# Side-chain changes in a minibinder against an actinomycete acyl dehydratase

This site on an acyl dehydratase from Actinomycetes posed a mixed chemical problem. A binder had to cover nonpolar helix surfaces and a loop tryptophan while also accommodating several arginines and the polar backbone of a strand. All structures and binding outcomes here were computed, not measured.

Target sequence: MTAPAPGVGDPLPSFSVVADEVRLFCYSALTWNPHRIHYDAPYAVEREGYPGLVVHGPFMSGLLLRGAQQWVAGRGRITGARSRSSVPAFSGESLTFVGEVTGVDGDLAELSVRLLRSDGAAACEGTVHVRLTCPSSSTPGSTPCTPPSGR

Starting binder, 91 residues: DEDFFEEFFDLFRDPDDFDFNSDSGPLYLLLYFDRILEQGLSPEIVKEFIKQLKKIHKSGKIFKDLSPEERDKRYNIILSLFYELLSRLER

Computed backbone of the complex, before any changes:
Amino acid sequence: MTAPAPGVGDPLPSFSVVADEVRLFCYSALTWNPHRIHYDAPYAVEREGYPGLVVHGPFMSGLLLRGAQQWVAGRGRITGARSRSSVPAFSGESLTFVGEVTGVDGDLAELSVRLLRSDGAAACEGTVHVRLTCPSSSTPGSTPCTPPSGR
Amino acid sequence: DEDFFEEFFDLFRDPDDFDFNSDSGPLYLLLYFDRILEQGLSPEIVKEFIKQLKKIHKSGKIFKDLSPEERDKRYNIILSLFYELLSRLER
Repeated sequence: MTAPAPGVGDPLPSFSVVADEVRLFCYSALTWNPHRIHYDAPYAVEREGYPGLVVHGPFMSGLLLRGAQQWVAGRGRITGARSRSSVPAFSGESLTFVGEVTGVDGDLAELSVRLLRSDGAAACEGTVHVRLTCPSSSTPGSTPCTPPSGR
Repeated sequence: DEDFFEEFFDLFRDPDDFDFNSDSGPLYLLLYFDRILEQGLSPEIVKEFIKQLKKIHKSGKIFKDLSPEERDKRYNIILSLFYELLSRLER
């Protein structure tokens, strides 16, 4: 079964993740991040005054890229992205990925993506650029998909 | 390998705030770590990360903006996180 051709305004599939303490601990080890706010709950709460462990910015960016990659689903590849962590998220929160197609131009698509806290605030948000293996449906009957030559 | 870790350390510079431009290398590192966290870590994978950590620390090629003392302090903390992780996986 093939995905329908993308159009501006199309929503990306949603999902939710809980960033539990075990995941945050593993992420700190894997990313060589020694900051105690991510894995030492007494430190984060008592010394820094956070309501719990702080979720890493790159952890959240990785979730944005997961959502974009799931949308791509073999019909293209991610060629670039930009993201920003704007408000903190904390261990135990449910973080929800949402996204939509914001641009389509030939074999290029642009996605807007966000990771929402339970209160609806975007803890992380960004833009993802995709090159499709076949042009969008806006050009039906196009010649076989050929990657653009070296532009 | 060492190219993998060099790109990773650019992302590691300021772990609480990231704003990065498009570049497929760093993006695929983020996807890689997301995937292995979802799949779970094996003791063998953790042992390989420990091996690479020791090799890169010995090379002197990372955290060049830190003093040697701060570099060793960071290394020892990260190494202890890996050994704690390994201990949890092997019980």

## Round 1: Phe12→Ile

Changing Phe12 to Ile in the binder's first helix made a far poorer predicted binder. The ring had rested against target Thr31, and the variant could not be placed reliably. A shorter, branched side chain may have failed to fill that space.

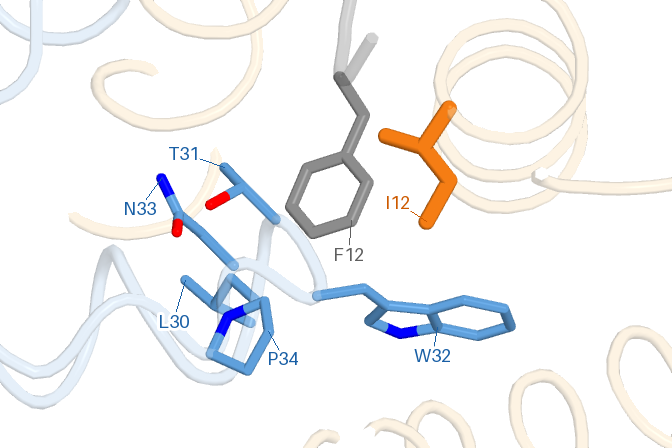
Phe12→Ile overlaid on the earlier pose near target Thr31 and Trp32, with the old side chain gray, the new one orange and target residues blue. These views use one predicted model apiece and draw its polar contacts as dashes; a bond that most other predictions lack is treated as absent in the text.

## Round 2: Asp34→Tyr and Ile78→Phe

With Asp34→Tyr in binder helix 2 and Ile78→Phe in helix 4, computed binding went down sharply. Asp34 had formed a salt bridge with target Arg66, and Ile78 had touched target Trp32. No dependable pose emerged, and either lost charge or added bulk could have been responsible.

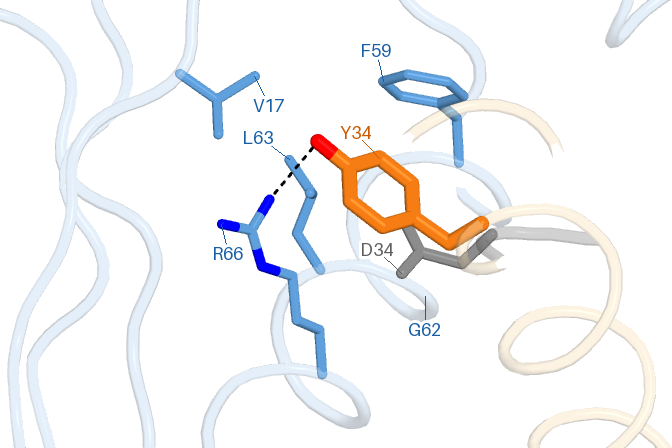
Asp34→Tyr beside target Gly62, Leu63 and Arg66.

## Round 3: Phe8→Tyr and Phe20→Ile

The binder carrying Phe8→Tyr and Phe20→Ile scored far below the start. Phe8, in helix 1, had leaned on target Thr31, while loop residue Phe20 only grazed target Ala81. The variant's placement was too uncertain to explain the loss.

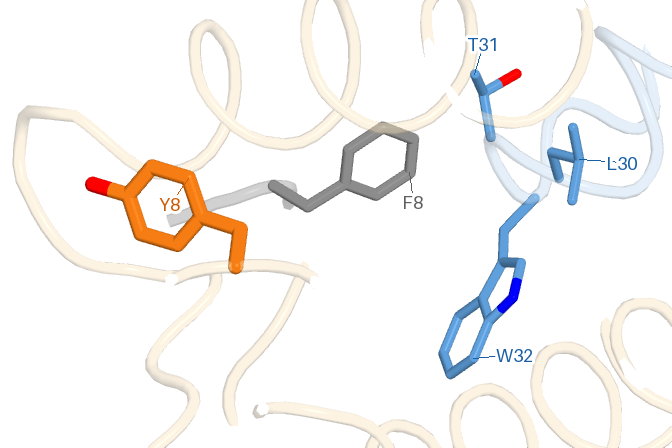
Phe8→Tyr overlaid on the earlier pose near target Leu30, Thr31 and Trp32.

## Round 4: Asp34→Leu and Ile78→Val

Pairing Asp34→Leu with Ile78→Val gave a design expected to be a much weaker binder. It had no convincing pose. As in round 2, the charge facing target Arg66 was gone, suggesting that the salt bridge mattered, but both rounds also altered a contact with target Trp32.

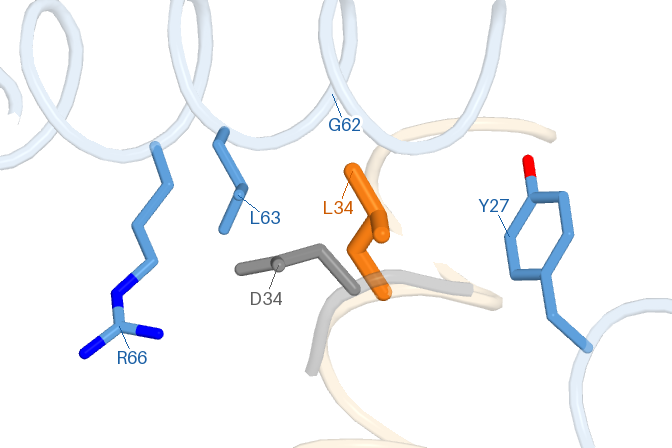
Asp34→Leu among target Tyr27, Gly62 and Arg66.

## Round 5: Pro15→Leu and Leu81→Tyr

The binder with Pro15→Leu and Leu81→Tyr underperformed badly in silico. Loop residue Pro15 had brushed target Gly57 and Pro58, and Leu81, in helix 4, had nestled among target Phe25, Ser28, Ala29 and Tyr39. Without a reliable new pose, a loosened loop or an overfilled pocket remained guesses.

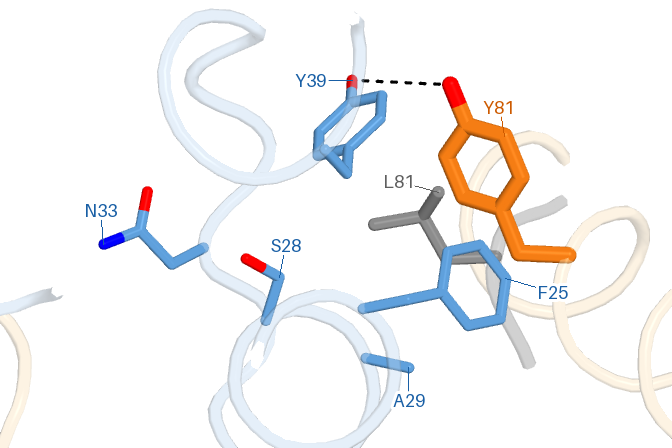
Leu81→Tyr facing target Phe25, Ser28, Ala29 and Tyr39.

## Round 6: Leu81→Met

Leu81→Met alone made a better predicted binder, which became the best design so far. Methionine kept the leucine's target neighbours, and binder Leu85 gained a contact with target Phe25. A flexible, unbranched chain probably fitted this pocket more comfortably than leucine while remaining nonpolar.

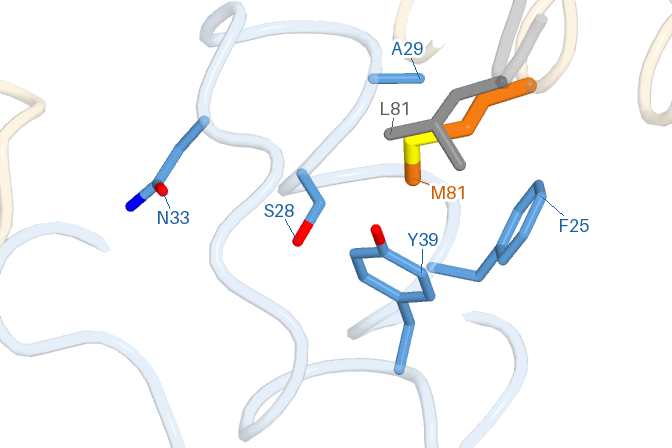
Leu81→Met amid target Phe25, Ser28, Ala29 and Tyr39.

## Round 7: Phe18→Val and Ser22→Asn

Adding Phe18→Val and Ser22→Asn to the Met81 design sent computed binding far down. In the binder's strand, Val18 kept the backbone hydrogen bond to target Ser83 but lost the ring's contact with target Ser61. Loop residue Asn22 gave up serine's packing and backbone bond with target Thr79. The salt bridge from binder Asp19 to target Arg82 also vanished, suggesting that the whole stretch had loosened.

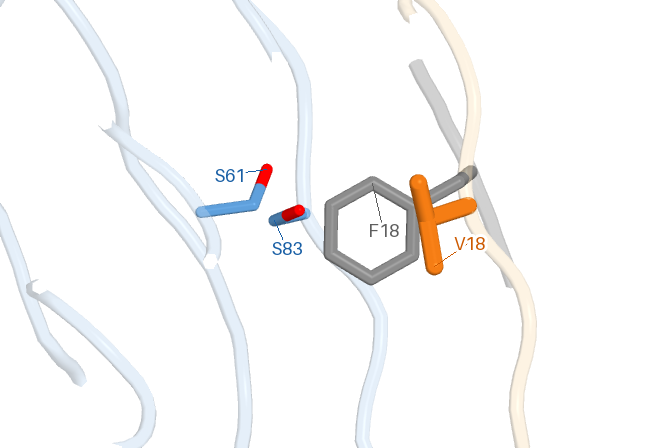
Phe18→Val with target Ser61 and Ser83.

## Round 8: Phe20→Ile and Ile62→Val

Two binder loop changes, Phe20→Ile and Ile62→Val, together scored above the Met81 design and were carried forward. Ile20 retained the backbone hydrogen bond to target Ala81 but lost the ring's packing against it and target Leu65. Val62 only skimmed target Trp32, which isoleucine had pressed against. These lighter contacts did not explain the gain, although the result made Phe8→Tyr the likelier culprit in round 3.

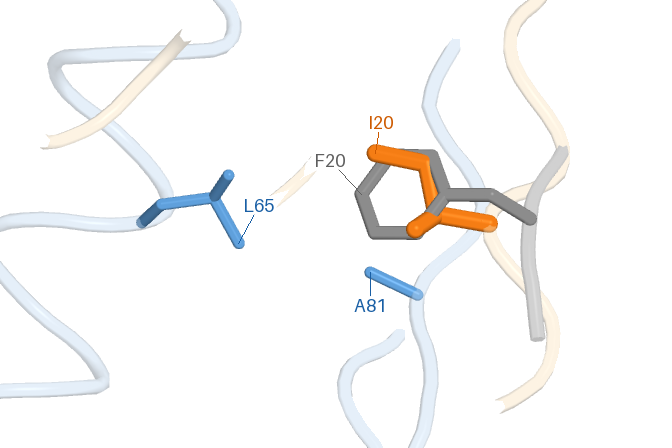
Phe20→Ile next to target Leu65 and Ala81.

## Round 9: Phe5→Ile and Asp16→Lys

Phe5→Ile in helix 1 and Asp16→Lys in a loop produced a far poorer predicted binder than the best design so far. Phe5 had lacked a stable target contact in that design, whereas Asp16 had bonded backbone to backbone with target Ser85. No trustworthy pose was found. Perhaps lysine was unwelcome near the target strand's arginines, but the changes were not separated.

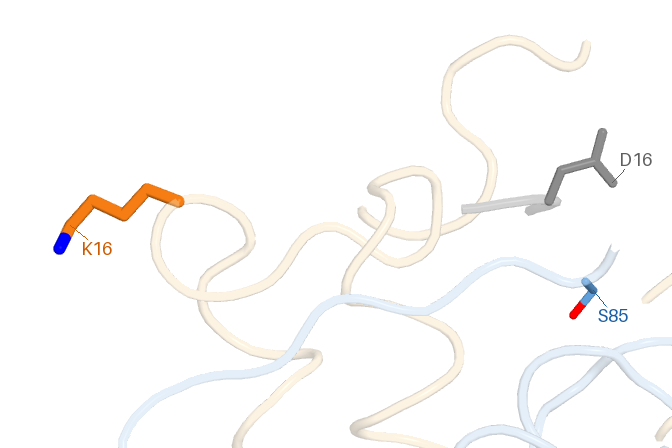
Asp16→Lys overlaid on the earlier pose beside target Ser85.

## Round 10: Arg13→Gln and Phe49→Gln

With Arg13→Gln and Phe49→Gln, computed binding went up, and both changes were kept. Binder loop residue Arg13 had made no lasting contact, but Gln13 hydrogen-bonded to the backbone of target Thr31. In helix 3, Gln49 touched target Leu30 as phenylalanine had. Binder Phe5 engaged target Thr31 and Trp32, while some contacts lapsed, including binder Ser22's bond to target Thr79. The new glutamine bond plausibly helped, though neither change was tested alone.

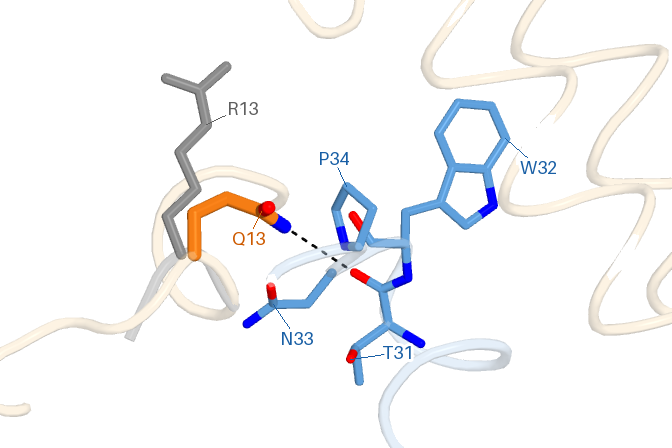
Arg13→Gln alongside target Thr31, Trp32 and Asn33.

## Round 11: Ile20→Val and Leu37→Val

The binder with Ile20→Val and Leu37→Val scored far below the round 10 design. Val20 preserved the bond to target Ala81. Leu37, in helix 2, had reached target Cys26, Tyr27, Leu30 and Phe59, whereas valine met only target Arg23 and Tyr27. Binder Phe5 and Gln13 also lost their recent contacts. Valine, shorter and less suited to helices, may have underfilled this nonpolar patch.

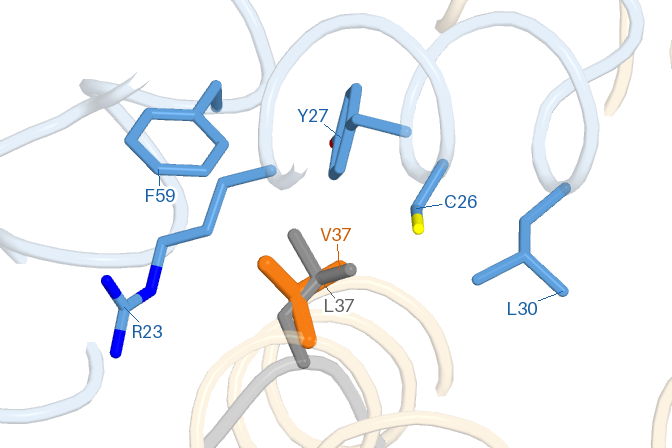
Leu37→Val among target Arg23, Cys26, Tyr27, Leu30 and Phe59.

## Round 12: Ile20→Val

On its own, Ile20→Val left computed binding about the same and was not adopted. Valine kept the backbone bond to target Ala81 and added packing there, and binder Gln13 gained a bond to the backbone of target Trp32. This pointed to Leu37→Val as the main liability in round 11.

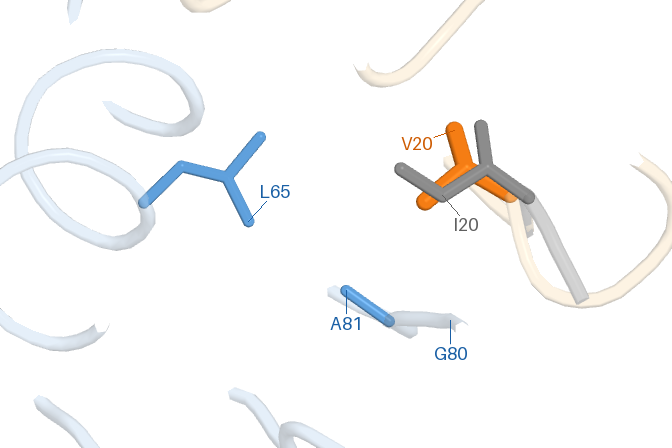
Ile20→Val near target Leu65, Gly80 and Ala81.

## Round 13: Ile20→Met and Arg74→Leu

The design with Ile20→Met and Arg74→Leu was expected to be a weaker binder than the best design so far. Met20 kept the bond to target Ala81 and packed against it, while Leu74, in helix 4, still touched target Pro34. Binder Gln13 switched its hydrogen bond from target Thr31 to Trp32. These small differences offered no clear cause.

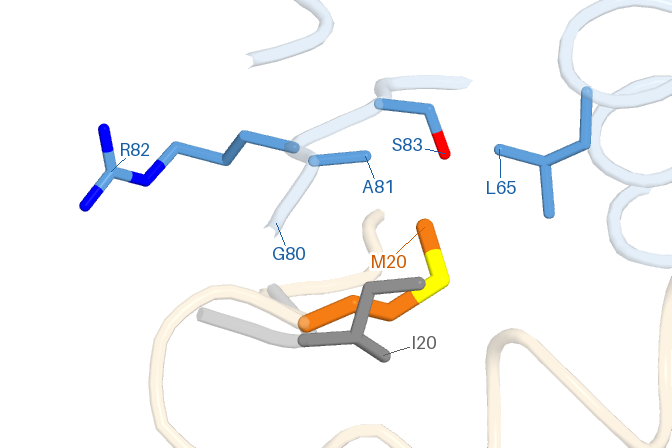
Ile20→Met with target Leu65, Ala81 and Arg82.

## Round 14: Leu31→Asp and Val62→Ala

After the binder changes Leu31→Asp and Val62→Ala, computed binding fell steeply. In helix 2, position 31 traded packing against target Leu65 for a salt bridge with target Arg66. Ala62 scarcely reached target Trp32, against which valine had by then settled. The binder shifted, and its Phe12 lost a backbone hydrogen bond to target Asn33. The new charge pair apparently could not replace the lost nonpolar contacts.

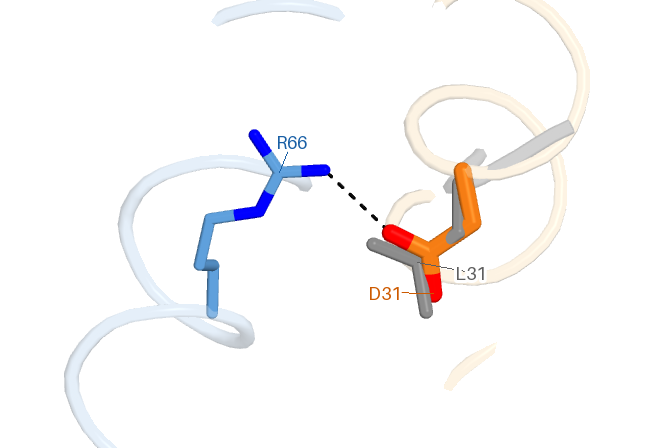
Leu31→Asp beside target Arg66, with the old binder overlaid on the new pose.

## Round 15: Leu41→Glu and Glu84→Tyr

The combination of Leu41→Glu and Glu84→Tyr greatly underperformed the best design so far in silico. Binder loop residue Leu41 had covered target Cys26, and Glu84, in helix 4, had lain against target Phe25. The variant's position was unresolved, but placing a charge on a nonpolar surface was one plausible cost.

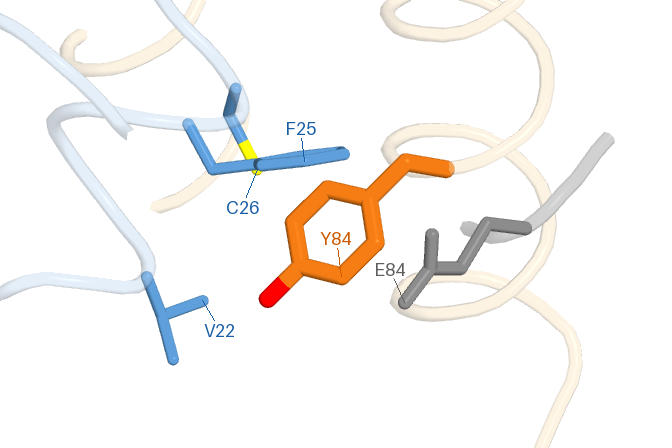
Glu84→Tyr overlaid on the earlier pose near target Val22, Phe25 and Cys26.

## Round 16: Asp16→Leu and Leu30→Lys

Asp16→Leu with Leu30→Lys yielded a much poorer predicted binder. Asp16 had paired with the backbone of target Ser85, and binder Leu30, in helix 2, had contacted target Pro58 and Leu65. No credible pose remained. Burying lysine there was probably costly, although losing Asp16, as in round 9, may also have mattered.

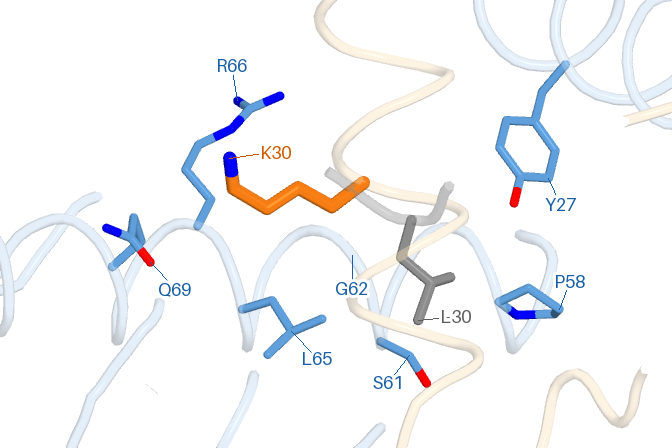
Binder Leu30→Lys facing target Pro58, Ser61 and Leu65.

## The resulting design

The round 10 design was the best overall and a far better predicted binder than the start, with a confidently modelled interface. It carried Arg13→Gln, Phe20→Ile, Phe49→Gln, Ile62→Val and Leu81→Met.

Final sequence: DEDFFEEFFDLFQDPDDFDINSDSGPLYLLLYFDRILEQGLSPEIVKEQIKQLKKIHKSGKVFKDLSPEERDKRYNIILSMFYELLSRLER

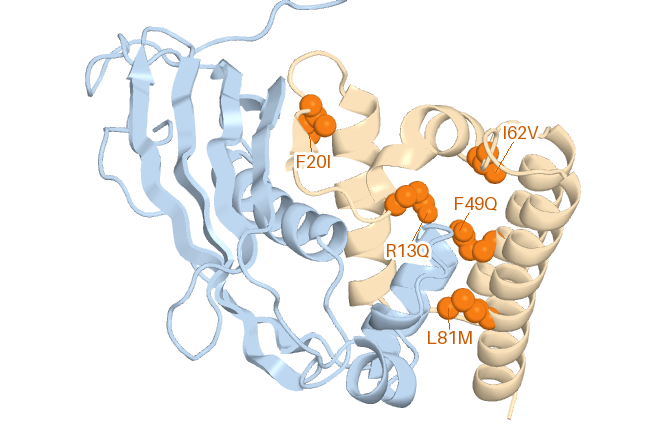
The whole final complex, with the target pale blue, the binder pale orange and side chains that differ from the start as orange spheres.

## What this target wanted from a binder

The predictions favored nonpolar cover for the target's helices: leucines at binder positions 30, 31, 37 and 41, phenylalanine at 12 and flexible methionine at 81. The evidence was cleanest for 12, 37 and 81. Binder Phe5, Phe9, Leu53, Ile56, Val62, Phe63 and Ile78 surrounded target Trp32.

The favored polar contacts joined binder Asp34 and Glu38 to target Arg66, binder Asp17 and Asp19 to target Arg84 and Arg82, and binder Gln13 to the backbone of target Thr31. Binder positions 16, 18 and 20 paired with the target's strand through their backbones, with Ile and Val about equally acceptable at 20.

The predictions argued against short, branched side chains at binder positions 12 and 37. More tentatively, since those changes came in pairs, they also disfavored removing Asp16, Phe18 or Asp34, putting tyrosine at 8 or 81, or replacing interface leucines with charged residues.